# Mutating a minibinder against a DegV family protein

The target is a DegV family EDD domain-containing protein from the Terrabacteria group.

Target sequence: MPILAVADTLEYLKRSGRVSGAQALFGSMLQVKPILEVADGMVHPIDRVRTRDKAVARMKEIISERVPEGTRLHACTLHTNDPERARGVAEWVQERFHCVEHWTAEAGPVIGARAGPGVVGLCWYREDQVA

Starting binder sequence: DDIEELLEEFKEALDEYIELFRKLAKEFEGLDKELQREAKGFIEMIEAFADDDDDDEDIVAALSWINVFASAYFRMLLPRLRLLLRKRRRS

Modelled complex:
């Protein structure tokens, strides 16, 4: 049951040691927005692009490659401090697929001088996986 | 707006998620081996992040990400457990 998410960096996740291939990614990866898959207790960087909007578009493309249009899904859109992009993802998933259930999870704002959003993503499973 | 207060809130919420995922892993035992493994893997990920005792903005950001991942994952696992338990009761 995957989570796919766009993050603004890998730096925070590197500290945990739970990011696959993180050491190989840091040398030349400045100014990229990773697309992450969270599975099996690991964070897997599965692609990267230069802008957050392109990363969200790439995430949608990956989901579309994995899940046929109109498939019945249970889905949760998730974000940290990025409600506008989360709304866009939520609208997209409900337009492209038949969402039997959908809701949004958020962690709220982060204190400090941190600007901009952290992550935005989707967790889902197909209705036929529980039948 | 105190970073230390938010850090405590995130860590406290993650401790609660660890307990919830432990219960889920126990319930999936004998019902769905893959979902049991996923729940246990998520516990290990939470513990790895929660063991960091730094109090800077970077760890607060990471803990906020892990909290929202846990929230979404728990939300999705609980209905699946309920369906598996219903299937086991059907003749």
């Amino acid at each position: 049951m995957p989570i796919l998410a766009v993050a603004d960096t890998l730096e925070y996740l590197k500290r945990s040691g739970r990011v696959s291939g993180a050491q190989a990614l840091f040398g030349s990866m400045l100014q990229v927005k990773p697309i992450l898959e969270v599975a099996d207790g690991m964070v897997h960087p599965i692609d990267r692009v230069r802008t957050r909007d392109k990363a969200v578009a790439r995430m949608k493309e990956i989901i579309s490659e994995r899940v046929p249009e109109g498939t019945r899904l249970h889905a949760c859109t998730l974000h940290t401090n990025d409600p506008e992009r989360a709304r866009g993802v939520a609208e997209w998933v409900q337009e492209r697929f038949h969402c039997v259930e959908h809701w949004t999870a958020e962690a709220g704002p982060v204190i400090g001088a941190r600007a901009g959003p952290g992550v935005v993503g989707l967790c889902w499973y197909r209705e036929d996986q529980v039948a | 707006d105190d970073i230390e207060e938010l850090l405590e809130e995130f860590k406290e919420a993650l401790d609660e998620y660890i307990e919830l995922f432990r219960k889920l892993a126990k319930e999936f035992e004998g019902l769905d081996k893959e979902l049991q493994r996923e729940a246990k893997g998520f516990i290990e990920m939470i513990e790895a992040f929660a063991d960091d005792d730094d109090d800077d903005e970077d760890i607060v950001a990471a803990l906020s990400w892990i909290n929202v991942f846990a929230s979404a994952y728990f939300r999705m696992l609980l209905p699946r457990l309920r369906l598996l338990l219903r299937k086991r009761r059907r003749s």

All structures shown here, and all effects of mutations on binding, are computed rather than measured.

## E38K+F49N

With E38K+F49N, predicted binding is greatly reduced relative to the starting design, which serves as the reference. In the binder's second helix, Glu38 hydrogen-bonds to the backbone of target Met1, and Phe49 rests against target Leu13 and Ser16. The mutant cannot be placed reliably, so its contacts are unknown. Reversing the charge at one site or exchanging a ring for a small polar group at the other could be responsible.

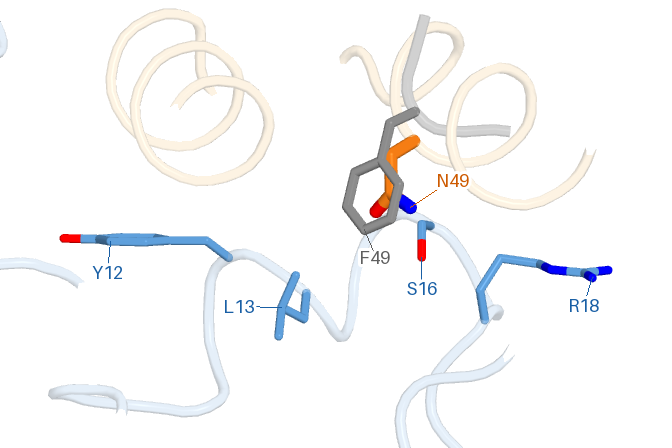
F49N is overlaid on the reference pose near target Leu13 and Ser16, with the old side chain gray, the new one orange and target residues blue. Dashes in these pictures mark polar contacts in a single prediction; the text counts only contacts that most of the models share.

## G41T+Y73L

The pair G41T+Y73L is predicted to be highly damaging. Binder Gly41, in helix 2, just reaches target Asp40 and Gly41, while Tyr73, in helix 3, lies against target Met1 and Ile3. No dependable complex emerges. Threonine may crowd a close approach, and leucine lacks tyrosine's reach and polar tip, but the two effects cannot be separated.

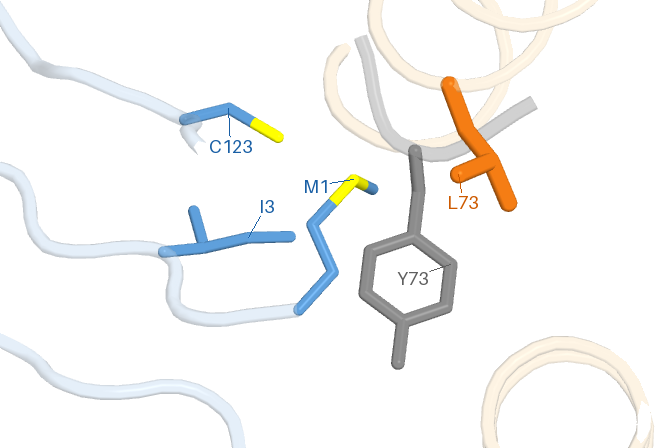
Y73L is shown with target Met1, Ile3 and Cys123.

## D58R+R75I

For D58R+R75I, predicted affinity is much lower, and the binding mode is uncertain. Both positions belong to helix 3, where Asp58 meets target Tyr12 and Arg75 meets target Trp103. An arginine at 58 might be repelled by nearby target Arg15, and isoleucine may cover the tryptophan ring less well than a long arginine does.

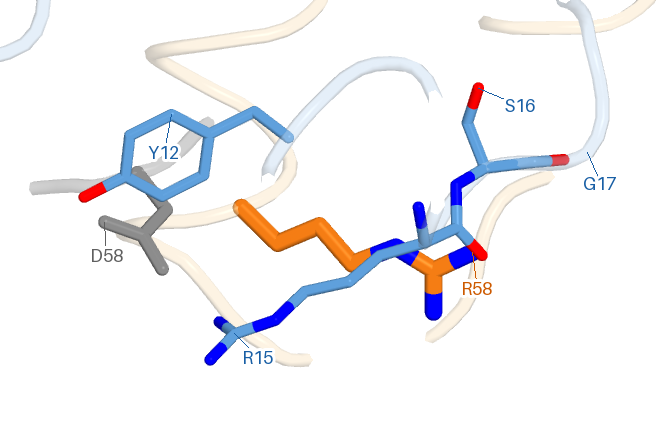
D58R appears beside target Tyr12, Arg15 and Ser16.

## D58G+L77F+K87R

D58G+L77F+K87R leaves predicted binding essentially unchanged, and the mutations are not carried forward. Along the binder's third helix, Gly58 gives up most of the contact with target Tyr12, and Phe77 touches target Met1 as leucine does. Binder Arg87 leans on target Ala131 but loses lysine's hydrogen bonds to the backbone there and at Val130. Meanwhile, binder Tyr73 gains a hydrogen bond to the backbone of target Val38 and a contact with Cys123. Gains may offset losses, but neither Asp58 nor Lys87 appears indispensable.

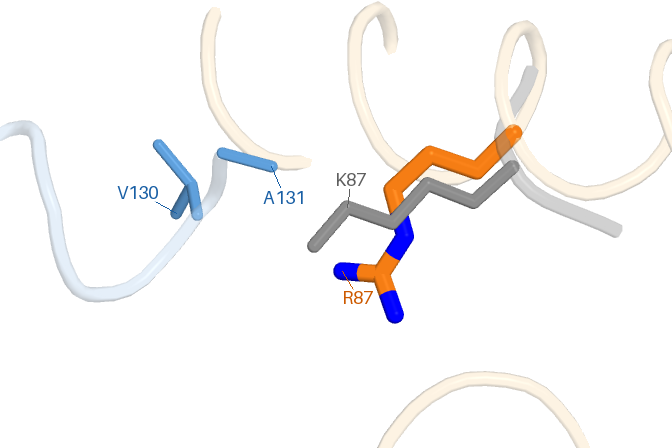
K87R is shown with target Val130 and Ala131.

## L6Y+E44D+L77M

Introducing L6Y+E44D+L77M sharply reduces predicted binding, leaving no trustworthy pose. In the reference, Leu6 of helix 1 contacts target Ile111, binder Glu44 forms a salt bridge with target Arg18, and binder Leu77 touches target Met1. Tyrosine may be too bulky at 6, or aspartate too short at 44. Methionine retains the hydrophobic character of position 77.

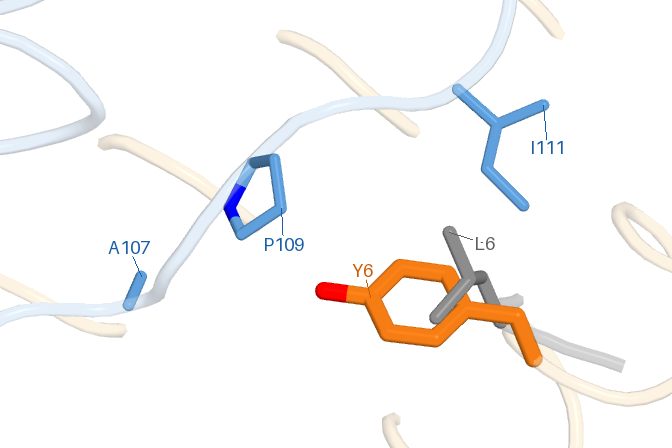
L6Y is overlaid on the reference pose near target Ala107, Pro109 and Ile111.

## S64T+I66W+K87I

The design S64T+I66W+K87I has far lower predicted affinity. Binder Ser64 only grazes target Thr80, Ala107 and Val110, and binder Ile66 grazes target Leu13. The mutant's placement is unresolved, but a large tryptophan or a branched threonine could disturb the seating of helix 3. Isoleucine at 87 also lacks lysine's hydrogen-bonding amine.

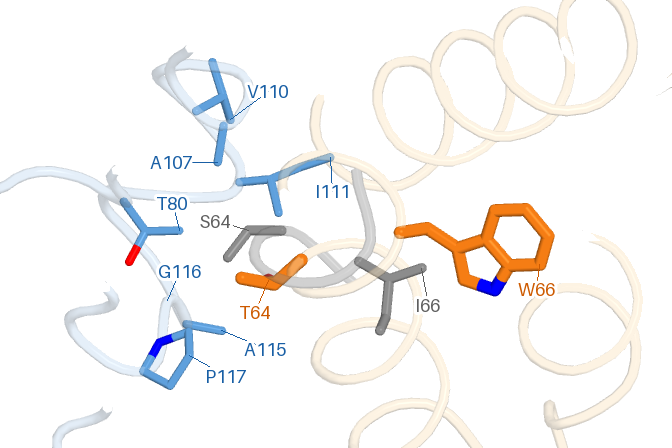
S64T and I66W are shown with target residues including Thr80, Ala107 and Val110.

## F42Y+E57K+D58N

F42Y+E57K+D58N is predicted to be severely damaging and yields no clear binding mode. Binder Phe42 lightly touches target Ile3, Val38 and Gly41. At the start of helix 3, Glu57 lies near target Arg114, and Asp58 contacts target Tyr12. Removing two acids and adding a lysine plausibly suits this arginine-bearing surface poorly, although the new hydroxyl at 42 could also contribute.

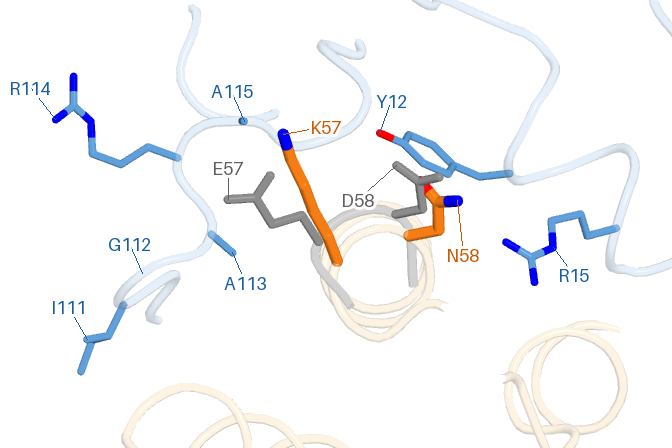
D58N and E57K appear with target Tyr12, Arg15 and Arg114.

## L6E+A61L

With L6E+A61L, predicted affinity falls far below that of the reference. Binder Leu6 and Ala61 offer nonpolar surfaces to target Ile111 and Tyr12, respectively. Without a reliable mutant complex, the cause can only be inferred: glutamate brings a charge to a hydrophobic contact, and leucine may not fit where a methyl group meets the tyrosine.

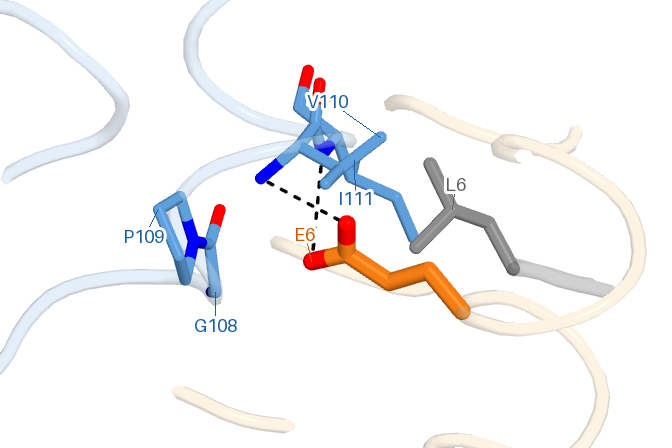
L6E is shown beside the target segment from Gly108 to Ile111.

## D2S+V68I+K87A

Combining D2S+V68I+K87A greatly reduces predicted binding, and the new contacts cannot be assigned. Binder Asp2 has no persistent partner on the target, and the Lys87 hydrogen bonds have already appeared dispensable. Suspicion therefore falls on Val68 of helix 3, which nestles among target Leu78, Thr80, Ala105 and Glu106. One extra carbon may overfill this site, though the mutation is not tested alone.

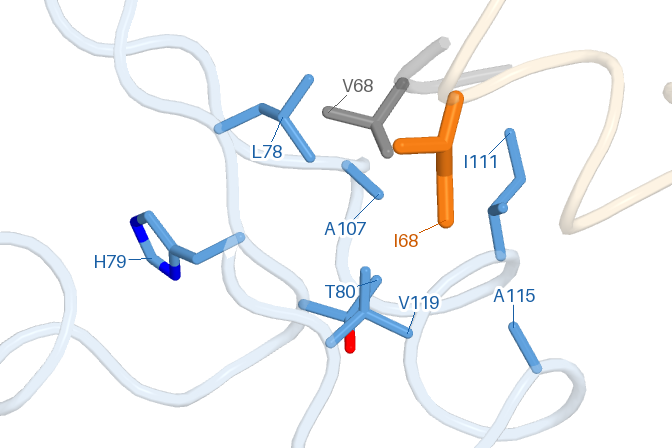
V68I is shown among target Leu78, Thr80 and Ala107.

## Y73K+M76L

Y73K+M76L improves predicted binding, and this design becomes the reference. In helix 3, Lys73 keeps tyrosine's contacts with target Met1 and Ile3 and adds a hydrogen bond to the Met1 backbone. Lysine seems suited to this site because it offers both a hydrocarbon stem and a donor at its tip. Binder Leu76 retains methionine's contacts with target Met1, His74, Ala75, Cys123, Trp124 and Tyr125, and also reaches Cys76.

Elsewhere, binder Phe49, Asp58 and Ala72 gain contacts with target Arg18, Arg15 and Leu78, respectively. Target Arg18 loses its salt bridge to binder Glu44 and its contact with Met45, and binder Leu83 loosens from target Val130. The net gain belongs to the two mutations jointly.

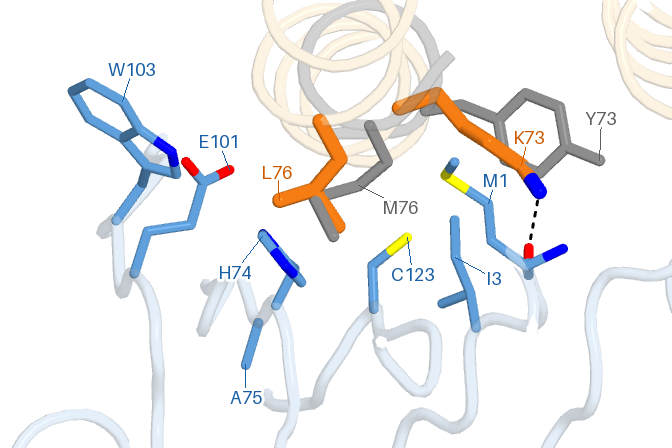
M76L and Y73K appear with target Met1, Ile3, His74 and Cys123.

## E38G+R80Q

E38G+R80Q gives much lower predicted affinity than the new reference, with no convincing pose. Binder Glu38 both touches target Met1 and hydrogen-bonds to its backbone, while binder Arg80 lies along target Tyr125 and Val130. Glycine removes the side chain at 38 and may loosen helix 2. Whether glutamine adds to the loss is unclear.

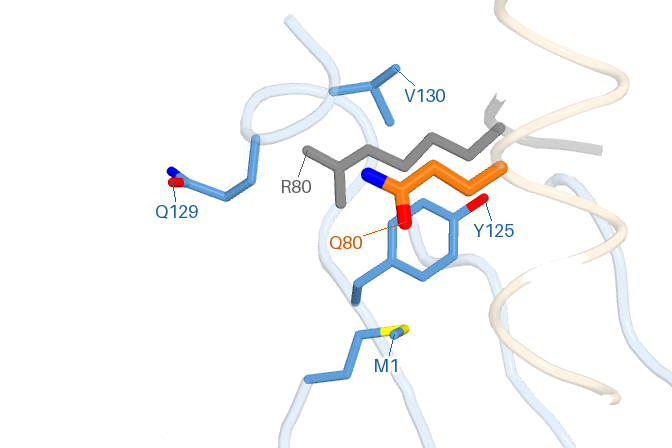
R80Q is shown with target Tyr125, Gln129 and Val130.

## I3E+L6A

The helix 1 mutations I3E+L6A are predicted to be tolerated, but bring no clear gain and are not kept. Binder Ile3 skims target Arg114, whereas Glu3 finds no lasting partner. Binder Ala6 contacts target Val110 in place of Ile111, and the salt bridge from binder Glu44 to target Arg18 returns. Position 6 thus seems to accept a smaller nonpolar residue.

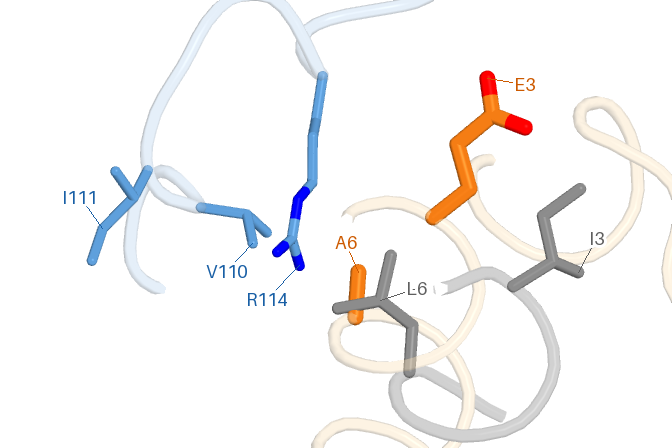
L6A and I3E appear beside target Val110, Ile111 and Arg114.

## A39T+E57N+W65T

For A39T+E57N+W65T, predicted binding is drastically reduced and the complex is poorly defined. Binder Trp65, in helix 3, spans target Ala7, Tyr12, Leu13, Gly118 and Val119, a largely nonpolar surface that threonine is probably too small to cover. E57N also removes the charge that now forms a salt bridge with target Arg114. Binder Ala39 has no consistent target contact to lose.

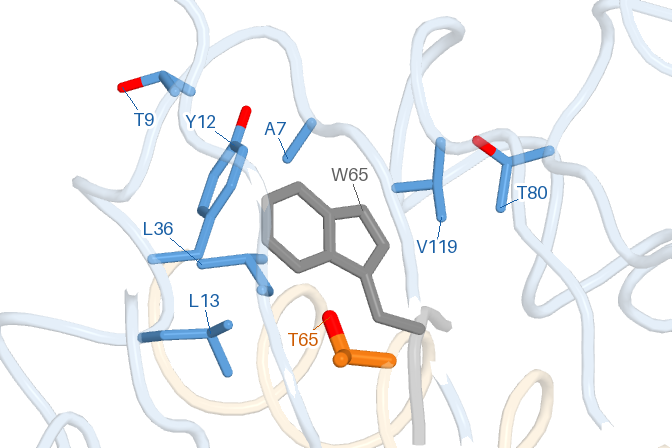
W65T is shown among target Ala7, Tyr12, Leu13 and Val119.

## A48M+A72E+R75H

A48M+A72E+R75H is predicted to be very damaging. In the reference, binder Ala72 sits against target Cys76 and Leu78, binder Arg75 covers target Trp103, and binder Ala48 brushes target Arg18. Forcing a charged glutamate into the snug nonpolar site at 72 is a plausible cause, but no reliable structure supports this, and the other mutations may share the blame.

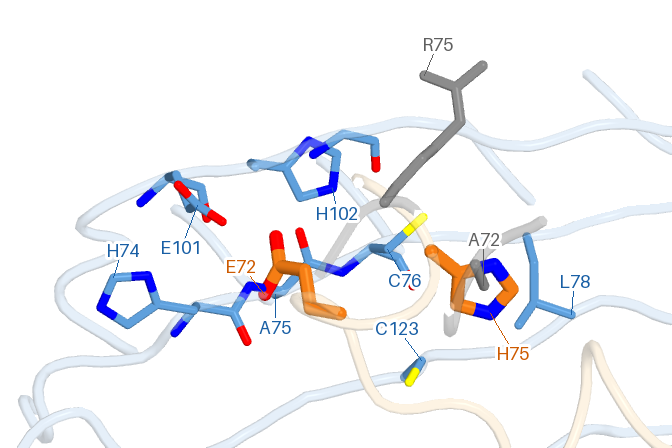
R75H and A72E are overlaid on the reference pose near target Cys76, Leu78 and Trp103.

## S71K+R80A

With S71K+R80A, predicted affinity is higher, and both mutations enter the reference. Binder Ser71 scarcely reaches target Ala105, whereas the longer Lys71 lies against it and hydrogen-bonds to the backbone of target Glu106. Farther along helix 3, Ala80 preserves the contacts with target Tyr125 and Val130, suggesting that arginine's length and charge are unnecessary. Binder Leu84 also gains contact with Val130, and binder Ile59 replaces Asp58 against target Arg15. The new hydrogen bond may explain the gain, but neither mutation is isolated.

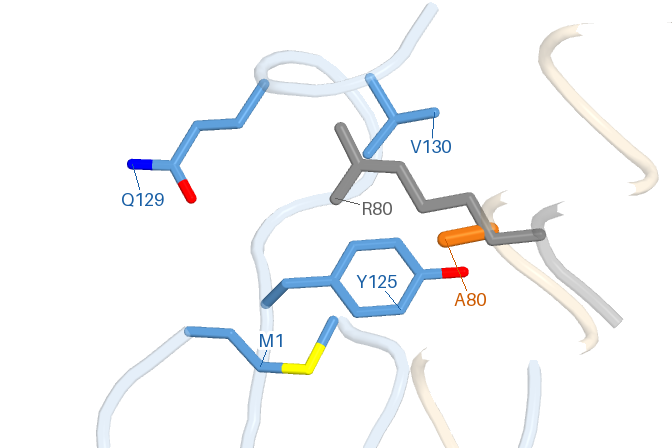
R80A is shown with target Tyr125, Gln129 and Val130.

## E57N+D58R+S64Q

The combination E57N+D58R+S64Q strongly reduces predicted binding and leaves the binder's position uncertain. In the reference, Glu57 pairs with target Arg114, while binder Asp58 and Ser64 contact target Tyr12 and Ile111, respectively. The start of helix 3 again loses two acids and gains a positive charge, which may repel the target's arginines. The effect of Gln64 cannot be read from this design.

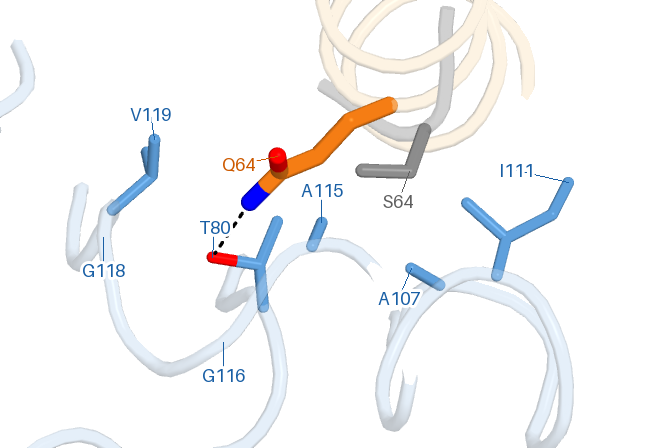
S64Q appears with target Thr80, Ala107 and Ile111.

## G41R+I59L

G41R+I59L lowers predicted affinity by a wide margin, and no credible pose results. Binder Gly41 lightly contacts the target's own Gly41, and binder Ile59 rests on target Arg15. As with G41T, a side chain at 41 may obstruct the approach of helix 2 to a target loop, although the altered branching at 59 could matter too.

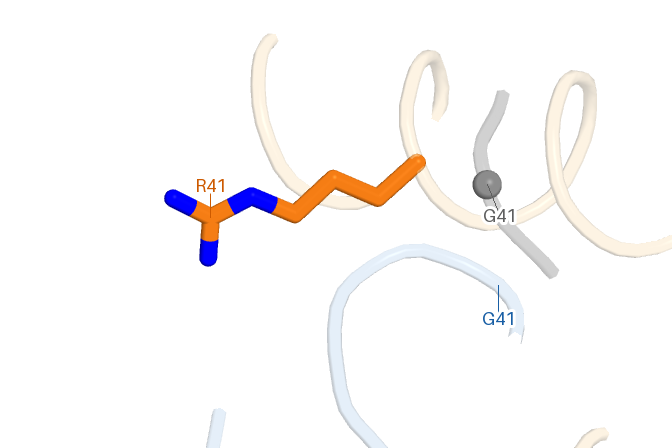
G41R is shown with target Gly41.

## E27Y+L83I

After E27Y+L83I, predicted binding is about the same, so the reference stands. Neither glutamate nor tyrosine at 27, in helix 1, steadily engages the target. Binder Ile83 meets target Val130 just as leucine does, as might be expected of similar hydrophobic side chains. A contact between binder Ala48 and target Arg18 disappears at no evident cost.

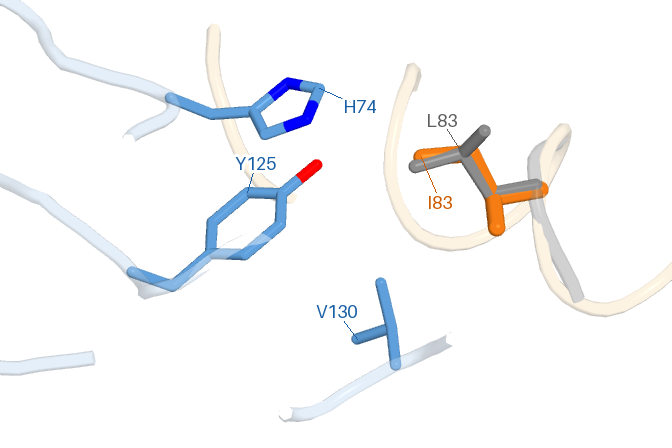
L83I appears beside target His74, Tyr125 and Val130.

## A13R+S64Q+P79S

A13R+S64Q+P79S is predicted to be advantageous and becomes the reference. Where binder Pro79 simply touches target Glu101, Ser79 hydrogen-bonds to target His74, Glu101 and Tyr125 and sits against Trp103 and Tyr125. A small hydroxyl plausibly suits this polar cluster, and removing proline may also regularize helix 3. Nearby, the backbone of binder Ala80 gains a hydrogen bond to target Tyr125, and binder Leu76 reaches target Trp103.

Binder Gln64 contacts target Thr80 instead of Ile111, while binder Trp65 lets go of Thr80 and Phe42 settles against target Ile3. Position 13 has no stable target contact before or after. Ser79 offers the clearest explanation, though credit cannot be divided. The acceptance of Gln64 here suggests that the loss with E57N+D58R+S64Q arises from the charge changes.

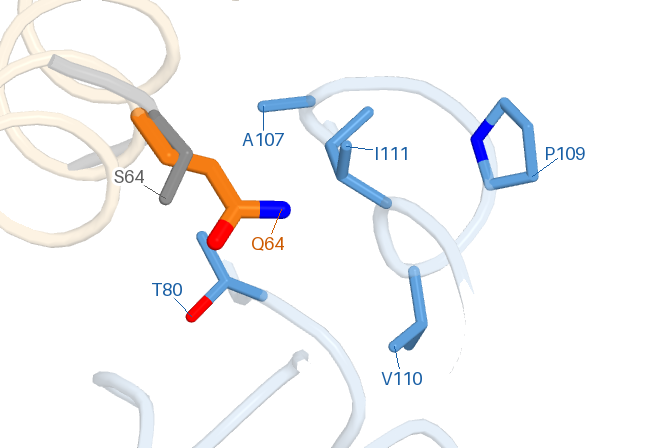
S64Q is shown with target Thr80, Ala107, Val110 and Ile111.

## A13R+S64Q+S71K+Y73K+M76L+P79S+R80A

The best design overall combines Y73K+M76L, S71K+R80A and A13R+S64Q+P79S. Its predicted binding is greatly improved over that of the starting design, and its interface is modelled with confidence.

Final binder sequence: DDIEELLEEFKERLDEYIELFRKLAKEFEGLDKELQREAKGFIEMIEAFADDDDDDEDIVAALQWINVFAKAKFRLLLSALRLLLRKRRRS

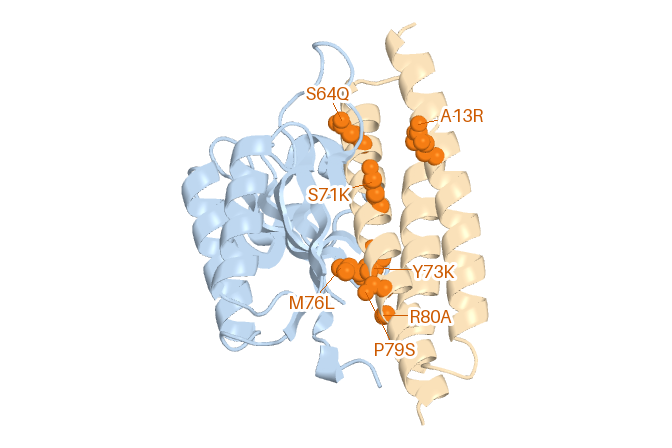
The whole final complex shows the target in pale blue and the binder in pale orange, with mutated side chains as orange spheres.

## What this target wants from a binder

The predictions favor a hydrophobic face on helix 3. Aromatic Trp65 covers target Tyr12, Leu13 and Val119, and binder Phe69 covers target Ile3, Val38 and Leu78. The compact Val68 and Ala72 of the binder also meet Leu78, while binder Leu76 fills the site around target Cys123 and Tyr125.

Around this core, the favored designs add hydrogen bonds through lysines at 71 and 73, which reach the target backbone, and serine at 79, which meets target His74, Glu101 and Tyr125. They retain Glu38 beside target Met1, Phe49 beside target Leu13, and an acidic stretch at 56 to 58 facing target Arg15 and Arg114. Alanine suffices at 6 and 80, and positions 77 and 83 accept some hydrophobic exchange.

The predictions disfavor designs with positive charge at 57 or 58, a side chain at 41, added bulk or charge at 6, 61, 68 or 72, or loss of Phe49, Trp65 or Arg75. Each warning is an inference, because these mutations are always accompanied by others.